Scientist: What surface does this minibinder cover on its target, a CheW-like domain-containing protein from Eubacteriales?

Target: MNSKSSRELLCITGSEKNYALDLKWIAEIYADVHISPFPCLPPHYIGMYNYKGQIIPVISLEEADARILIIIRCNDCLFAMAVSKEPFIIDQKDVEEIDSLHPDTMSGLWAEQALYQMEGTLVSLLDIQSSVEKMQSMNEKEF

Starting binder: NEFEELIKLLKEILGFDFEYFKRLIIKNVEEKLGSEEIKEEIKDALEALKIFKKEIEEAEKKQ

Colleague: A largely hydrophobic stretch of strands and loops, with a helix alongside. Structures and outcomes here are computed, not measured. Each substitution's effect is inferred from the predicted interface and judged against the baseline, the best design so far.

Scientist: The starting binder has no reliable placement, so the contacts of Tyr20, in helix 2, are unknown. Would Tyr20Trp be a step backward?

Colleague: No, a large predicted step forward, and it becomes the baseline. Trp20 rests against target Pro57, Met135 and Gln136, where its broader ring probably buries more surface.

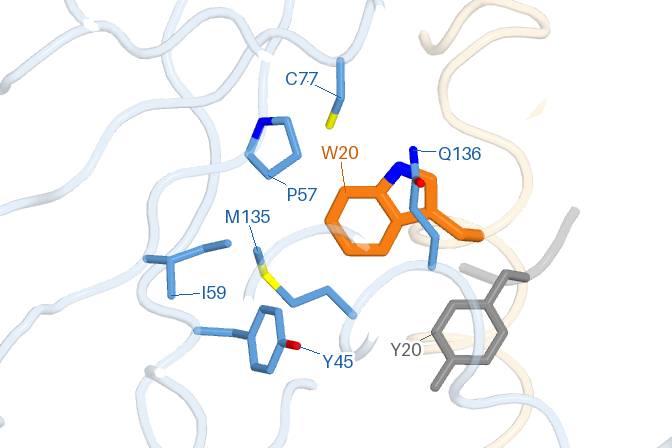
Tyr20Trp near target Pro57, Met135 and Gln136, with the old binder overlaid on the new pose (old side chain gray, new orange, target blue). Here and below, any dashes link polar atoms that lie close in one sampled model; some don't hold up in repeat predictions, and the text doesn't count them.

Scientist: Binder Asp17 grazes target Asp76, Leu24 meets Pro42 and Tyr45, Asn28 contacts Cys40 through Pro42, and Phe52 covers Met48 and Ile55. Does Asp17Lys+Leu24Glu+Asn28Trp+Phe52Gln improve binding?

Colleague: No, predicted binding is far worse. Trp28 adds target Pro43 but loses a hydrogen bond to Cys40, while Glu24 loses Pro42 and Gln52 loses Met48. Polar groups may suit these greasy patches poorly.

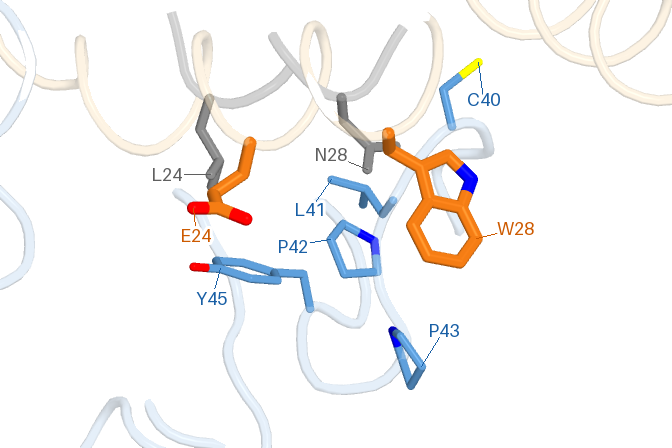
Asn28Trp+Leu24Glu near target Cys40, Pro42 and Tyr45.

Scientist: Ile25, in helix 2, touches target Leu41. Weaker or stronger with Ile25Leu?

Colleague: Much weaker, as modelled. Leu25 meets target Phe38 and Cys40 instead, and other contacts shift, suggesting that branching matters.

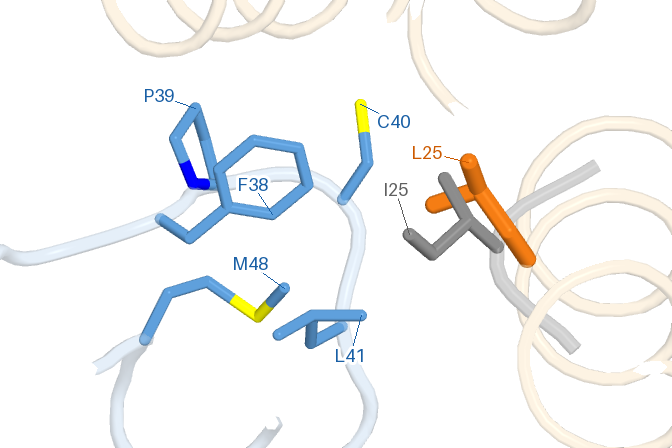
Ile25Leu near target Phe38, Cys40 and Leu41.

Scientist: Binder Leu6 has no stable partner, Phe18 touches target Ile56 and Pro57, Leu24 meets Pro42 and Tyr45, and Glu41 touches Pro39 and hydrogen-bonds to Cys40's backbone. Should I prioritize Leu6Met+Phe18Arg+Leu24Met+Glu41Leu?

Colleague: No, expected binding falls sharply. Arg18 hydrogen-bonds to target Gln54 and Ile55 but leaves Pro57, and Leu41 cannot keep glutamate's bond. Either loss could contribute.

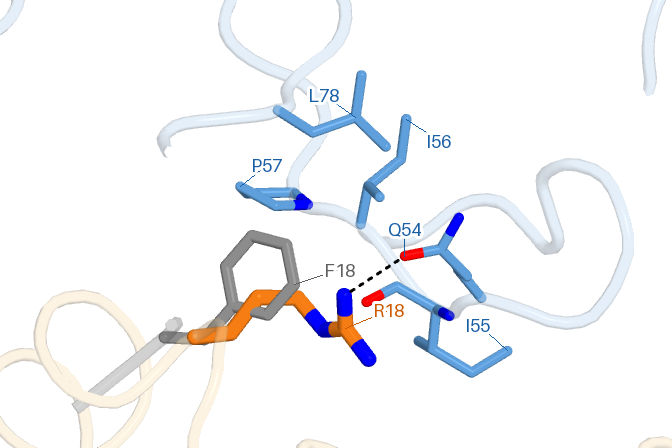
Phe18Arg near target Gln54, Ile55 and Pro57.

Scientist: Binder Lys27 lacks a regular contact, Val29 touches target Cys40, and Asp44 and Glu55 skim Pro39 and Asn50, respectively. Does Lys27Arg+Val29Leu+Asp44Asn+Glu55Val help or hurt?

Colleague: It hurts predicted binding badly. Arg27 bonds to target Asn139's backbone, but binder Asn28 loses packing against Cys40 and Leu41. No single culprit can be identified.

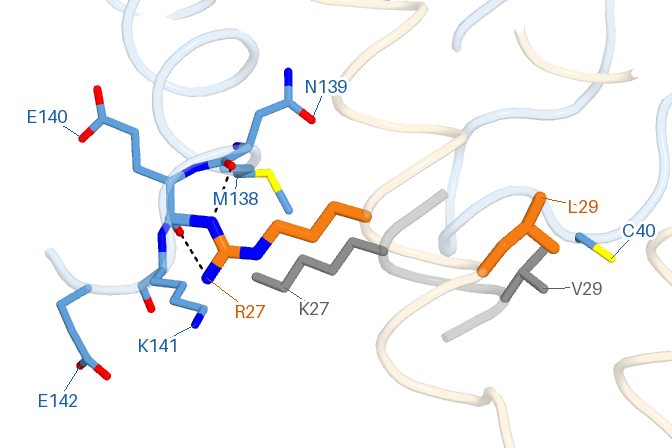
Lys27Arg+Val29Leu near target Cys40 and Asn139.

Scientist: Phe21, in helix 2, nestles among target Leu41, Tyr45, Met48 and Pro57. With Phe21Leu alone, would binding stay the same?

Colleague: No, it is predicted to drop steeply. Leu21 keeps only target Tyr45 and Pro57, probably underfilling the ring's space.

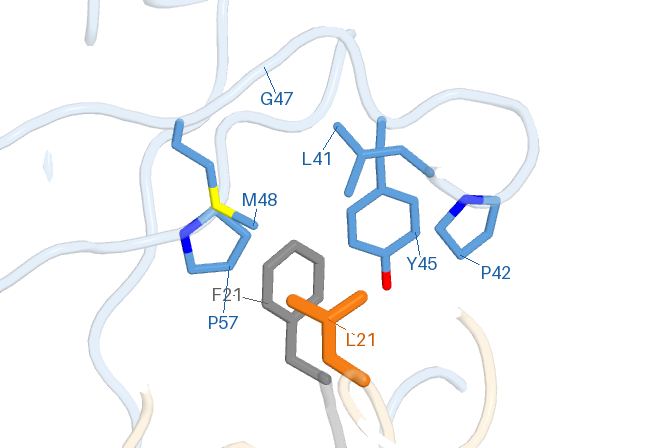
Phe21Leu near target Leu41, Tyr45, Met48 and Pro57.

Scientist: Binder Trp20 lies against target Pro57, Met135 and Gln136, and Glu41 against Pro39 and Cys40. Arg23 brushes target Asn139 and Phe143, and Glu55 brushes Asn50. Would Trp20Arg+Arg23Lys+Glu41Tyr+Glu55Asp be a setback?

Colleague: Yes, a large computed one, leaving no dependable binding position. A charge in tryptophan's hydrophobic site is a plausible cause, though not isolated.

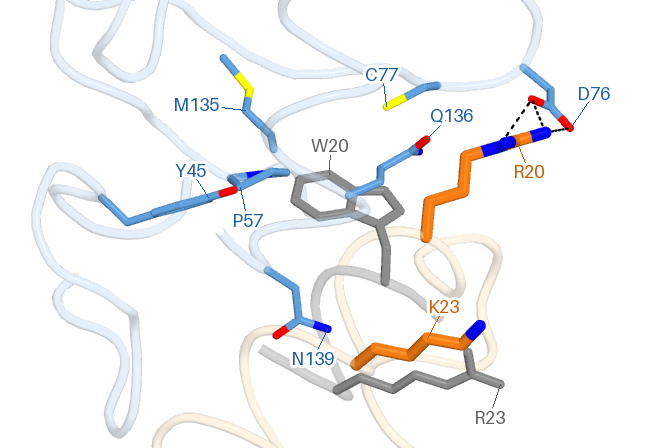
Trp20Arg+Arg23Lys near target Pro57, Met135 and Asn139.

Scientist: Leu14, in a binder loop, touches target Met48 and Ile55. Does Leu14Asp make it bind better?

Colleague: No, modelled binding worsens. Asp14 makes no lasting contact, although binder Gly15 and Phe16 engage target Ile55. Carboxylate probably fits this nonpolar patch poorly.

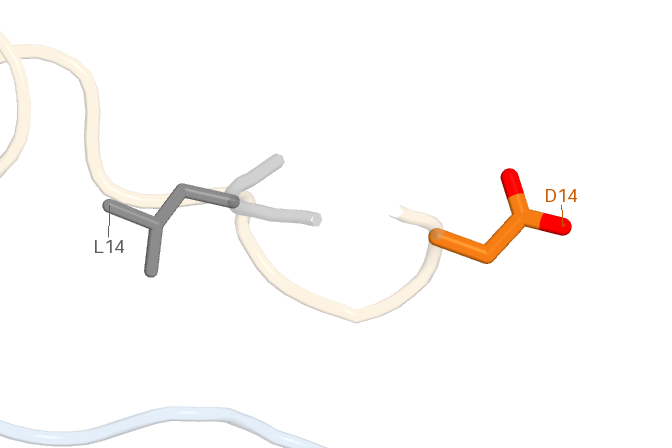
Leu14Asp, with the old binder overlaid on the new pose and no target residue near enough to draw.

Scientist: Leu6, in helix 1, has no consistent target contact. Weaker or stronger with Leu6Ile?

Colleague: Far weaker in the prediction. Ile6 also lacks a partner, and binder Glu41 loses its bond to target Cys40. The contacts don't explain so large a drop.

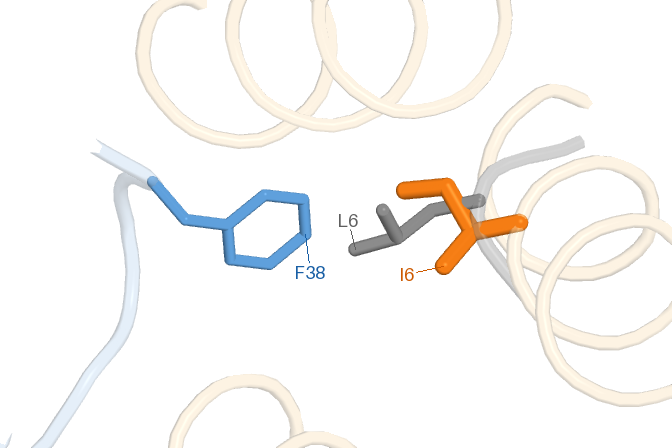
Leu6Ile with target Phe38.

Scientist: Binder Leu14 covers target Met48 and Ile55; Trp20 covers Pro57, Met135 and Gln136; Leu49 covers Phe38 and Met48; Lys27 has no firm contact. Should I prioritize Leu14Ile+Trp20Thr+Lys27His+Leu49Ile?

Colleague: No, predicted binding falls greatly. Thr20 retains only target Gln136, Ile49 only Phe38, and Ile14 and His27 merely graze the surface. Lost hydrophobic packing probably outweighs new backbone bonds to target Ile55.

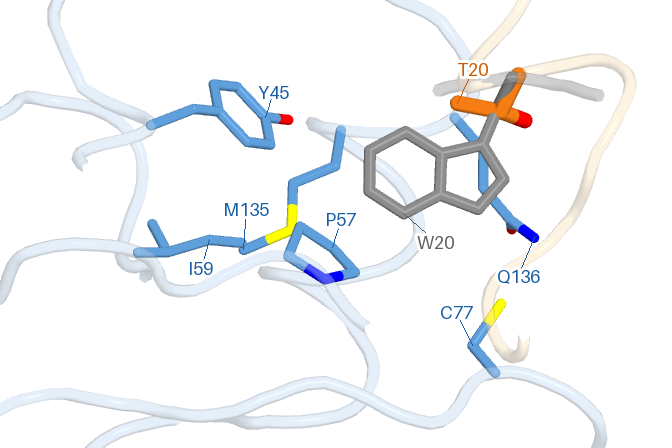
Trp20Thr near target Pro57, Met135 and Gln136.

Scientist: Phe18, in the binder loop, leans on target Ile56 and Pro57. Does Phe18His help or hurt?

Colleague: It helps predicted binding and joins the baseline. His18 keeps both contacts and hydrogen-bonds to target Leu78's backbone. A flat ring with a polar nitrogen apparently serves both purposes.

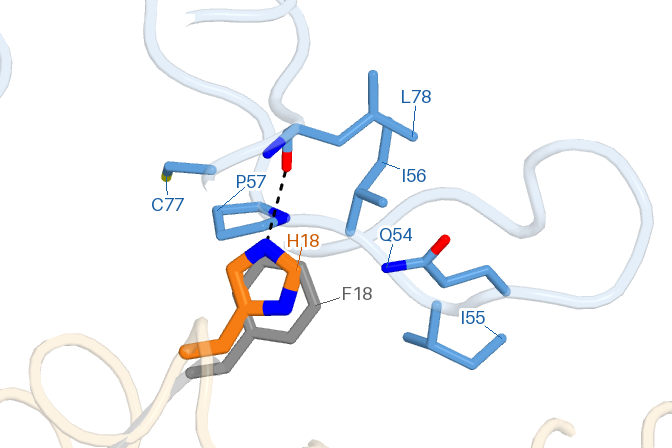
Phe18His near target Ile56, Pro57 and Leu78.

Scientist: Binder Phe21 still contacts target Leu41, Tyr45, Met48 and Pro57. If Phe21Leu were the only difference from this baseline, would binding hold?

Colleague: No, it is expected to decrease. Leu21 keeps just target Pro57. Binder Trp20 picks up target Tyr45 and Phe79, seemingly without making up for the missing ring.

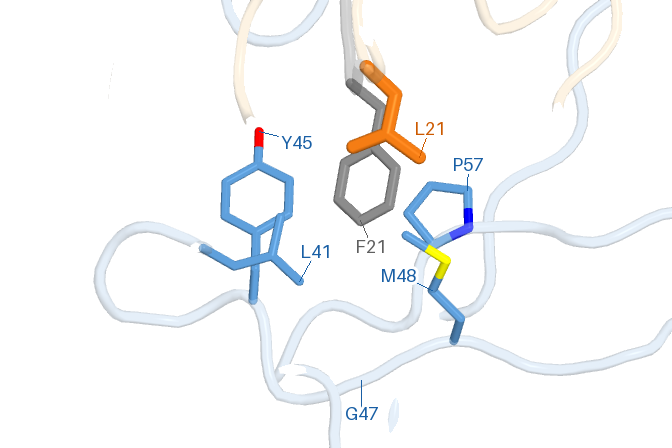
Phe21Leu beside target Tyr45, Met48 and Pro57.

Scientist: With Phe21 in that same cluster, binder Ile26 lacks a stable contact, Glu41 meets target Pro39 and Cys40, and Asp44 skims Pro39. Would Phe21Tyr+Ile26Lys+Glu41Tyr+Asp44Glu be a step backward?

Colleague: Yes, predicted binding worsens greatly, and the mutant cannot be placed reliably. Burying Tyr21's hydroxyl may be costly, but the other substitutions could also matter.

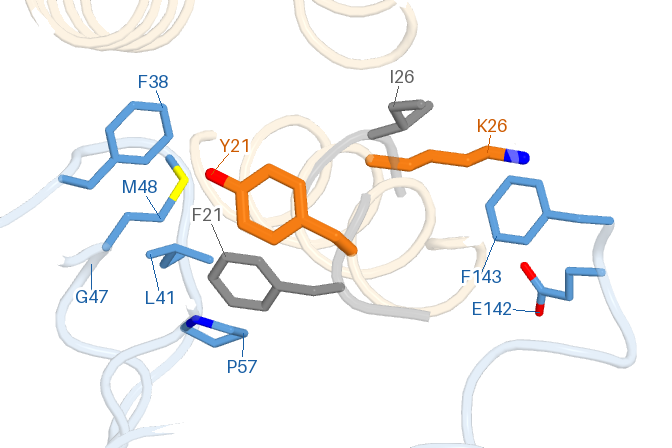
Phe21Tyr+Ile26Lys overlaid on the earlier pose, near target Leu41, Met48 and Phe143.

Scientist: Binder Asp17 grazes target Asp76, Cys77 and Gln136; Val29 touches Cys40; Glu41 holds Pro39 and Cys40; Lys32 has no regular partner. Does Asp17Gln+Val29Phe+Lys32Arg+Glu41Tyr improve binding?

Colleague: Yes, computed binding rises, and this mutant becomes the baseline. Gln17 hydrogen-bonds to target Leu78's backbone. Phe29 spreads over target Phe38, Pro39 and Cys40, Tyr41 covers the latter two, and Arg32 brushes Cys40. These gains may outweigh the lost hydrogen bonds to Cys40, but no substitution earns sole credit.

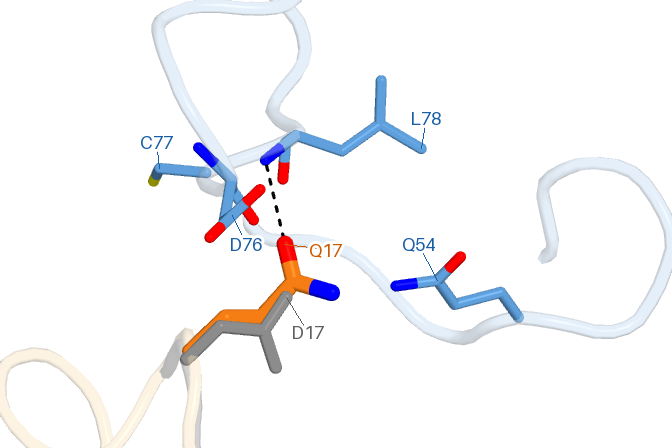
Asp17Gln near target Asp76, Cys77 and Leu78.

Scientist: Binder Gln17 and Glu55 now hydrogen-bond to target Leu78 and Asn50, respectively. Phe21 touches target Tyr45, Met48 and Pro57, and Ala45 touches Phe38 and Pro39. Weaker or stronger with Gln17Pro+Phe21His+Ala45Val+Glu55Phe?

Colleague: Much weaker by prediction, with no trustworthy arrangement to inspect. Lost hydrogen bonds, polarity at binder position 21 or crowding at 45 could be responsible.

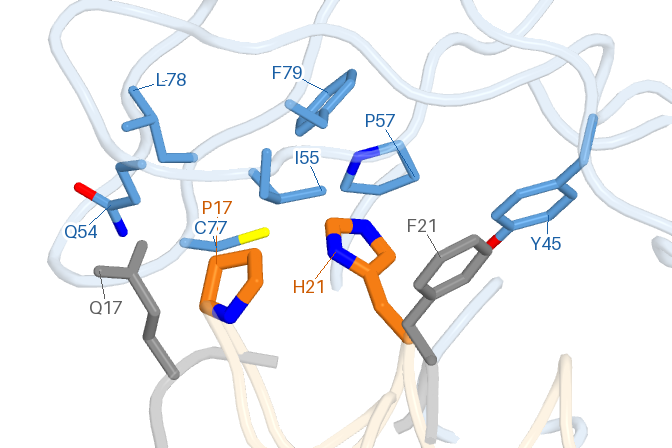
Phe21His+Gln17Pro near target Tyr45, Pro57 and Leu78.

Scientist: Binder Trp20 now reaches target Pro57, Ile59, Cys77, Met135 and Gln136. Should I prioritize Trp20Met?

Colleague: No, predicted binding falls. Met20 touches target Met135, Gln136 and Ser137 but loses the strand residues. Its slender chain probably cannot bridge strands and helix as tryptophan does.

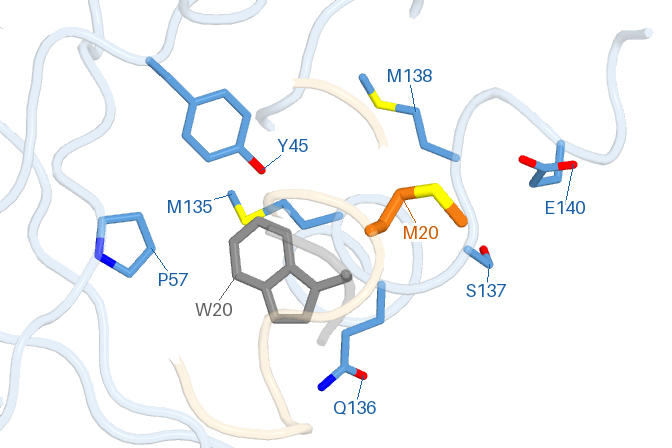
Trp20Met near target Pro57, Met135, Gln136 and Ser137.

Scientist: Which design comes out best overall?

Colleague: The one carrying Asp17Gln+Phe18His+Tyr20Trp+Val29Phe+Lys32Arg+Glu41Tyr. Its interface is confidently modelled, and its predicted binding far exceeds the starting binder's.

Final binder: NEFEELIKLLKEILGFQHEWFKRLIIKNFEERLGSEEIKEYIKDALEALKIFKKEIEEAEKKQ

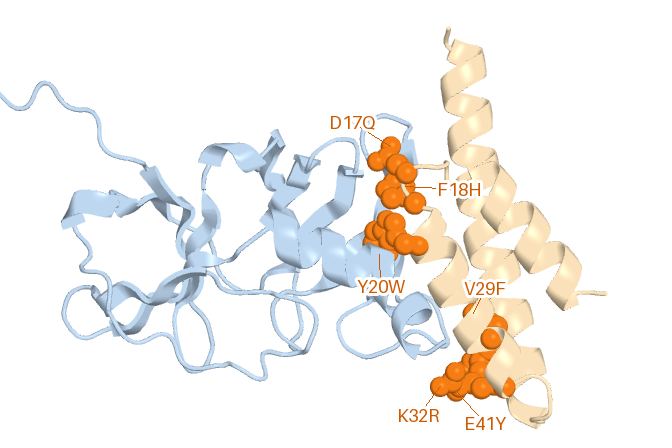
The final complex, with the target pale blue, the binder pale orange and side chains differing from the start as orange spheres.

Scientist: What does this target want from a binder?

Colleague: The predictions favor an aromatic center on helix 2: Trp20 bridging the target's strands and helix, and Phe21 against target Tyr45, Met48 and Pro57. Hydrophobic binder residues Leu14, Leu24, Ile25, Leu49 and Phe52 extend that patch. In the binder loop, they favor hydrogen bonding to target Leu78's backbone through His18 and perhaps Gln17. Aromatic Phe29 and Tyr41 cover the target loop around Pro39, though they and Gln17 are supported only as part of a group.

The predictions argue against shrinking binder positions 20 and 21, placing aspartate at 14 and, less certainly, adding polarity elsewhere in the hydrophobic patch. Even exchanging leucine and isoleucine, at 6 or 25, carries a large predicted cost.